# Shaping a nanobody against a peptidoglycan binding-like domain-containing protein

A helical glutamine sits where two of the nanobody's binding loops meet the target, a peptidoglycan binding-like domain-containing protein. The rest of the site mixes exposed loop backbone, charged side chains and a hydrophobic stretch near the N-terminus. All structures and binding effects here come from computer prediction, not from experiments.

Target sequence: MRKNTLPHRVTAAMAAGLLLAALPASAHASSPAPGPADPPASIPAAAGRTGAPAATAASETSGTADAFNGLDALDSRGLRVFQQRHGLPPTGRVDPATARLLTAATDGERHALFIEPSDLGPDQLANARTVIGVGKGADIPVRGQVIALMTAMQESTFVNHTIPVDNDSLGVFQQRPSMGWGTPEQITHVPTSAKSFYGVADFGRNPGLLQIDGWESMDAGRACQAVQRSARPDRYARWEAFARDLLEQEGPSVDPVG

Starting nanobody: EVQLQASGGGLVQAGGSLRLSCAASGSTFTFNTMAWYRQSPGKERELVAKSLGSHKIYADSVKGRFTISNDAAKNTVDLQMNSLKPEDTAVYYCNARLFYYDGGGPGALDVWGQGTQVTVSS

This is the structural model for those sequences.
Amino acid sequence: MRKNTLPHRVTAAMAAGLLLAALPASAHASSPAPGPADPPASIPAAAGRTGAPAATAASETSGTADAFNGLDALDSRGLRVFQQRHGLPPTGRVDPATARLLTAATDGERHALFIEPSDLGPDQLANARTVIGVGKGADIPVRGQVIALMTAMQESTFVNHTIPVDNDSLGVFQQRPSMGWGTPEQITHVPTSAKSFYGVADFGRNPGLLQIDGWESMDAGRACQAVQRSARPDRYARWEAFARDLLEQEGPSVDPVG
Amino acid sequence: EVQLQASGGGLVQAGGSLRLSCAASGSTFTFNTMAWYRQSPGKERELVAKSLGSHKIYADSVKGRFTISNDAAKNTVDLQMNSLKPEDTAVYYCNARLFYYDGGGPGALDVWGQGTQVTVSS
């Protein structure tokens, strides 16, 4: 028999004008989703592609533009997105203002600028293609698919963890059965887990992307966080350029998954 | 108690049309998701169409023929079924979901209506 009634305290709160259906940040944020992880060491550093020396000149406060020269020679989407997110013109060139921001960035933010879709192994790429395919099957706009790819990249680097890594977190989205994301079997089945992330699944107690008000116009990194409610909300945005590149590269050949 | 009331089923000739309607009662809140499912004898229940705010999802077998629409003011969801085929014969169920949090963590209200029979004769 399916439950058609709200718990008494939820009903009382609604009668008093306190709607508990919203996602109260304090209650959900206090139960850690696994903190977003940097990519595992198995993804090669991109240092050879830049040709630039390590930021050895970073000990000086002003002279770091040359330490990042190889980055602007790539004319990468990553650098333009980084600039745009920090309120700079998205030129793709390392000018003095950009160099100051790169010096102030975390190691993880800088590292993400050098990771390309070709750095994914075959199993990781297959999982990424499945996330794309589920998005297509649910008619999720490209922006929604980018958000899903950013999230899975940050959470697991598209590794489908079938054994808990942090608390009871599992799968490519590192979601916890104990937090209402579904059974371990549902979470570690990449197509099913992707449906849950997008908010098109028929199970679970957590809203997915399509239930997040304003997600289409929201900052993509904040949209990732709104679904995942992680302890490290600032770690998703670094993957936006990577996710867009990945979707552009793989998307045309991915069939919808029903 | 929240209840979903489905209506609009019946007997129709192949090629014809029907409009199913589902209304929520016992609540003033807007559901996050409203959907239509169907079940033929001996088969598992399958999704027909789902409305998630302005976003709509359709089963491949009904795309182009069925249209889901919702009216938040009336708290209703309708399914316009055109170009009906005998294969569309099934009991149709509406479903609504609302997500909430309380002191016990995340939860979902998941409400099912009684089925309404749709029969498409050849």

Residues are numbered sequentially along each chain, rather than by an antibody scheme. The glutamine is target Gln211, touched by the binder's CDR1 and CDR3 loops. CDR2 lies against target Ala138, Val200 and Leu210, while CDR3 spans the N-terminal stretch and the loop around target Arg205. Each trial alters the template, meaning the best design so far.

Trial 1. Binder Tyr100 to Ser, with Tyr101 to His, is predicted to weaken binding greatly. In the template, Tyr100 rests on target Leu6, Pro7 and Val10, and Tyr101 on target Leu23. The variant cannot be placed reliably, so its contacts are unknown. Smaller, more polar side chains probably cover this hydrophobic surface poorly, though the two changes cannot be separated.

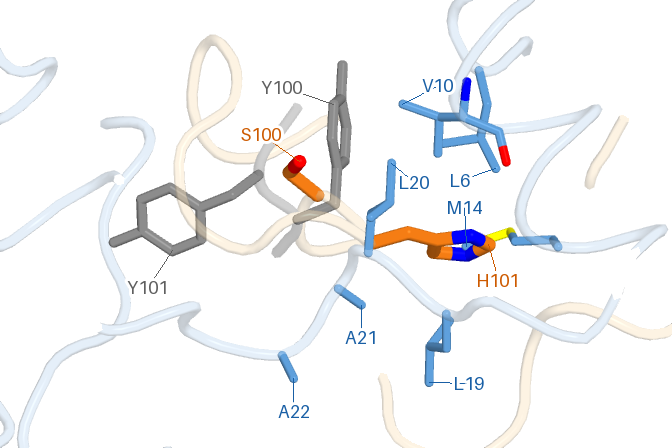
Tyr100 to Ser and Tyr101 to His, overlaid on the template's pose near target Leu6, Val10 and Leu20, with old side chains gray, new ones orange and target residues blue. Each close-up shows one of several predicted models, with close polar atoms joined by dashes; some don't hold up in repeat predictions, and the text doesn't count them.

Trial 2. With Arg97 to Phe, Tyr100 to Ile and Gly104 to Ser, the nanobody ranks far lower. No dependable pose emerges. Phenylalanine cannot reproduce Arg97's hydrogen bond to the backbone of target Gly204, and isoleucine, although hydrophobic, lacks tyrosine's broad ring. Either loss could matter, as could the change at Gly104, which only grazes target Arg9.

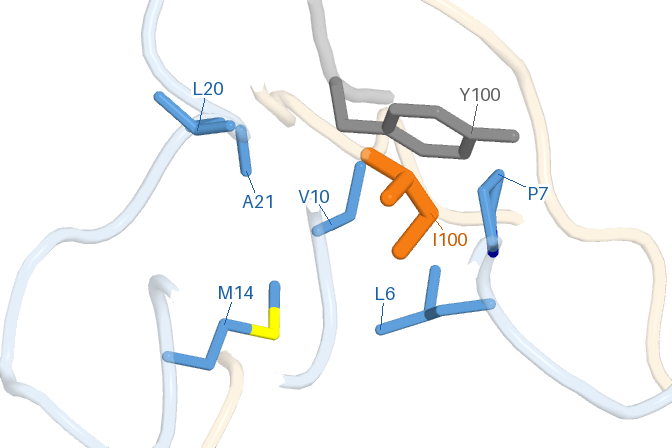
Tyr100 to Ile, overlaid on the template's pose beside target Leu6, Pro7 and Val10.

Trial 3. Gly53 to Arg is predicted to be deleterious. Neither residue makes a lasting target contact from this CDR2 position, while over in CDR3, Pro106 loses its contact with target Arg205. The local contacts do not explain the drop.

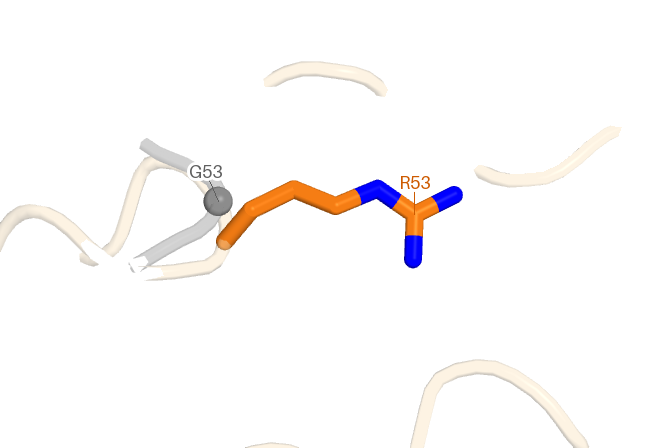
Gly53 to Arg, with no target residue near enough to draw.

Trial 4. The nanobody carrying Tyr100 to Asp is expected to be a much weaker binder. Its position on the target becomes uncertain. This change isolates Tyr100, and suggests that a short, charged side chain, costly to pull out of water, cannot replace a ring against target Leu6, Pro7 and Val10. The starting design remains the template.

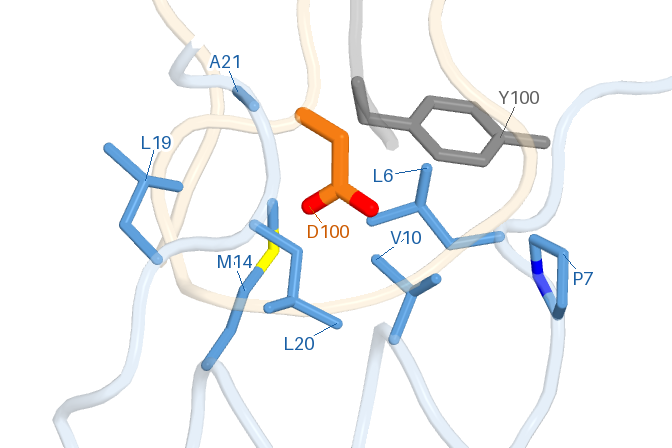
Tyr100 to Asp, overlaid on the template's pose near target Leu6, Pro7 and Val10.

Trial 5. Leu52 to Ile is predicted to strengthen binding. In CDR2, leucine touches target Leu210, whereas isoleucine reaches both Leu210 and Gln211. Binder Thr33 also gains a hydrogen bond to Gln211, and framework Trp112 moves from target Arg2 to Met1. Branching closer to the backbone seems to fit this helix better while keeping the position hydrophobic. The change is carried forward.

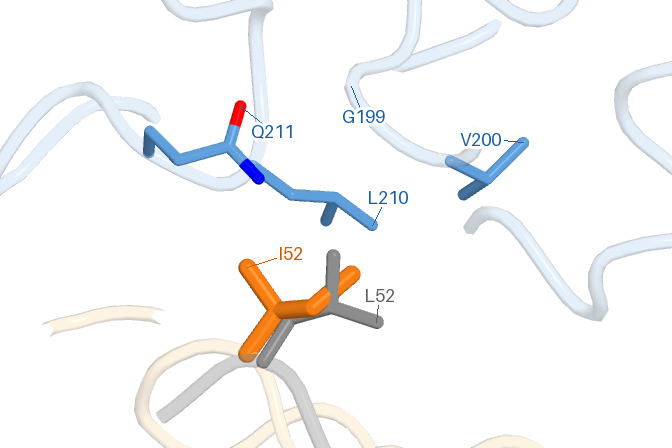
Leu52 to Ile among target Val200, Leu210 and Gln211.

Trial 6. Asp102 to Ser is predicted to be neutral. This CDR3 aspartate forms a salt bridge with target Arg9, while serine finds no regular partner. The pose shifts and several other contacts go, including binder Tyr100 against target Val10. The bridge apparently adds little, perhaps because water competes for both charges. The template keeps Asp102.

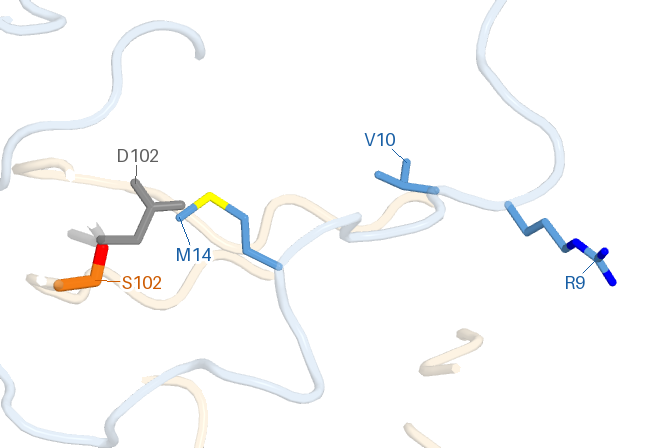
Asp102 to Ser beside target Arg9, Val10 and Met14.

Trial 7. After Gly104 to Asp, the design ranks about the same. Glycine only brushes target Arg9, and aspartate makes no stable contact, so an opposite charge nearby does not guarantee a salt bridge. The change is not kept.

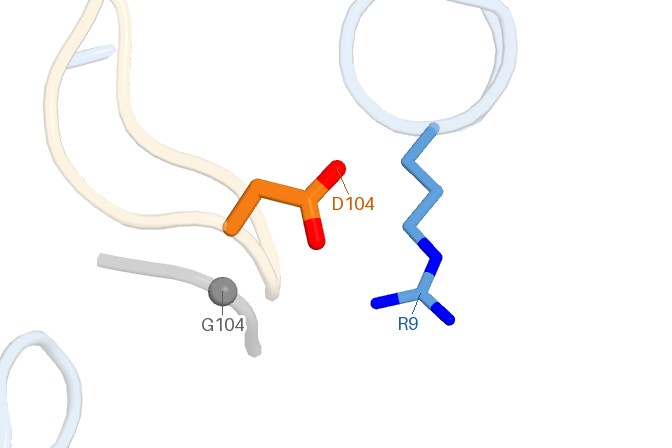
Gly104 to Asp near target Arg9.

Trial 8. The variant with Gly53 to Arg and Ile57 to Leu is predicted to bind more tightly. Where glycine has no partner, Arg53 now lies against target Gln211 and forms a salt bridge with Asp213. Leu57 keeps isoleucine's contact with target Val200 and adds Ala138, and binder Ile52 also reaches Val200. Framework contacts with target Met1 disappear. The same arginine ranks lower in trial 3, so its value may depend on Ile52, Leu57 or both, although Leu57 could itself supply the gain. Both changes enter the template.

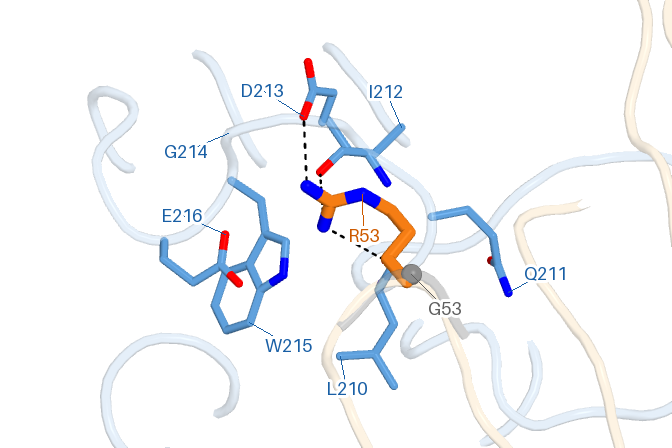
Gly53 to Arg alongside target Gln211, Asp213 and Glu216.

Trial 9. Combining Lys50 to Leu, His55 to Leu and Gly103 to Val is predicted to be strongly deleterious. In the template, Lys50 and His55 hydrogen-bond to the backbone of target Val200 and Ala138, respectively. His55 also leans on target Asp139, Ile140 and Leu210, while Gly103 skims target Leu23. The variant has no trustworthy pose. Leucine side chains cannot make those bonds, a plausible cause, though no change is tested alone.

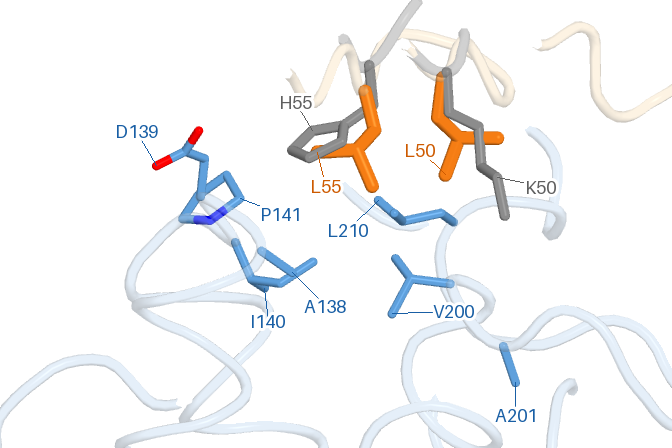
Lys50 to Leu and His55 to Leu, overlaid on the template's pose near target Ala138, Val200 and Leu210.

Trial 10. Asp110 to Tyr ranks far lower. The template's aspartate hardly reaches target Lys3, whereas tyrosine hydrogen-bonds to the backbone of target Gly204. However, the pose shifts, parting binder Phe99 from target Arg205 and binder Pro106 from target Asn206. The bulky ring may gain its bond at the expense of CDR3's wider fit.

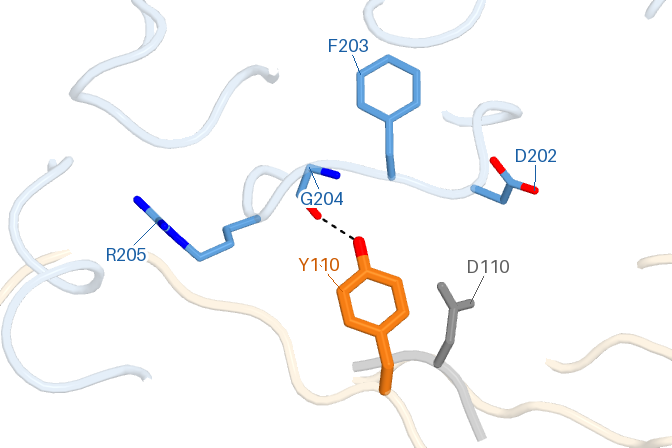
Asp110 to Tyr beside target Asp202, Phe203, Gly204 and Arg205.

Trial 11. A nanobody with Phe29 to Leu, Gly103 to Asp and Gly107 to Leu is predicted to bind more weakly. In CDR1, Phe29 rests on target Met14, but Leu29 holds no contact in the shifted pose. Asp103 loses glycine's faint touch on target Leu23, and Leu107, like glycine, only grazes target Arg205. The lost Met14 contact or reduced CDR3 flexibility could be responsible. The template stays as it is.

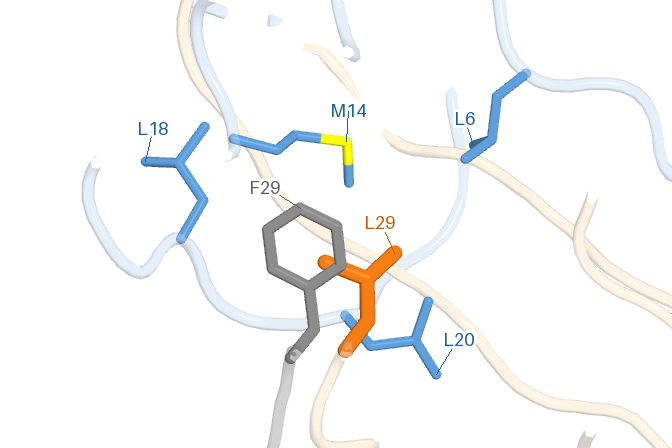
Phe29 to Leu near target Leu6, Met14 and Leu20.

Trial 12. Together, Phe29 to Val, Gly105 to Gln and Ala108 to Val are predicted to be beneficial. Val29 preserves the contact with target Met14, and Val108 the one with target Arg205. Position 105 trades a glancing touch on target His28 for equally light ones on Ser178, Met179 and Arg205. Elsewhere, binder Arg53 gains target Ile212, and binder Leu98 gains Met14. The benefit may reflect a snugger overall fit, with no single change clearly responsible. All three join the template.

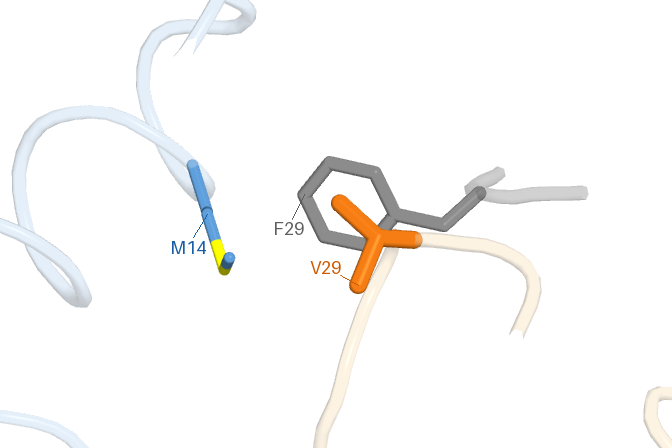
Phe29 to Val next to target Met14.

Trial 13. Pairing Tyr100 to Ser with Pro106 to His is predicted to weaken binding. Serine gives up the ring's contacts with target Leu6, Pro7, Val10 and Leu20. His106 keeps proline's backbone hydrogen bond to target Arg205, but exchanges packing against Met179, Arg205 and Asn206 for Arg229. The pose moves, and binder Val29 leaves target Met14. Thinner packing at both CDR3 positions is a likely explanation, and neither change is kept.

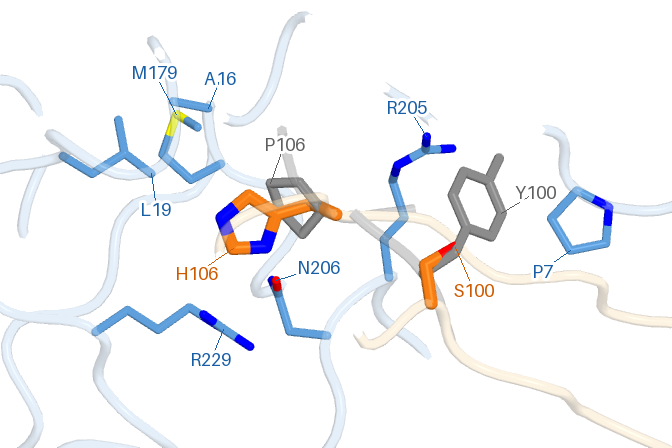
Tyr100 to Ser and Pro106 to His, with target Pro7, Met179, Arg205 and Arg229.

Trial 14. The design with Leu98 to Thr, Tyr100 to Arg and Gly107 to Ser is expected to be a far weaker binder. Leu98 covers target Leu6 and Met14, adjoining Tyr100's patch, and neither replacement holds a contact. Position 107 still just brushes target Arg205. In the altered pose, binder Arg97 gains a hydrogen bond to target Asp202's backbone, but Val2 and Thr33 lose theirs to target Asn4 and Gln211. Polar side chains again appear ill suited to the hydrophobic stretch.

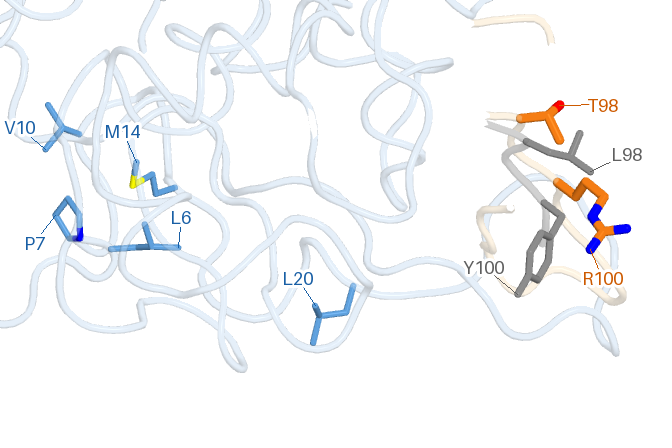
Leu98 to Thr and Tyr100 to Arg near target Leu6, Val10 and Met14.

The best design comes from trial 12 and ranks far higher than the start, with a confidently predicted interface. It carries Phe29 to Val, Leu52 to Ile, Gly53 to Arg, Ile57 to Leu, Gly105 to Gln and Ala108 to Val.

Final nanobody: EVQLQASGGGLVQAGGSLRLSCAASGSTVTFNTMAWYRQSPGKERELVAKSIRSHKLYADSVKGRFTISNDAAKNTVDLQMNSLKPEDTAVYYCNARLFYYDGGQPGVLDVWGQGTQVTVSS

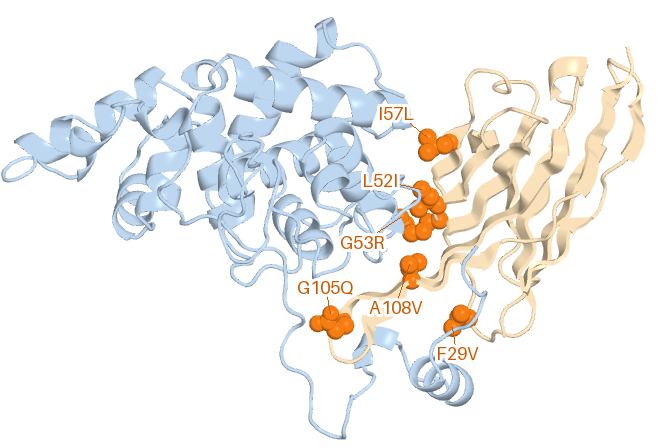
The final complex, with the target pale blue, the binder pale orange and side chains that differ from the start as orange spheres.

The predictions favor hydrophobic cover for target Leu6, Pro7, Val10 and Met14, supplied by binder Tyr100, Leu98 and Val29. Every variant lacking Tyr100 ranks lower, though no other aromatic residue is tried there. Around target Ala138, Val200 and Gln211, they favor aliphatic Ile52 and Leu57 alongside hydrogen bonds from Thr33, Lys50 and His55. In that setting, binder Arg53 can pair with target Asp213 and Glu216. Binder Arg97, Phe99, Pro106 and Val108 hold the loop around target Arg205 through hydrogen bonds and close packing.

The predictions argue against small or charged residues at binder position 100, tyrosine at 110, and combinations that remove side chains bonded to the target's backbone. The salt bridge to target Arg9 appears optional.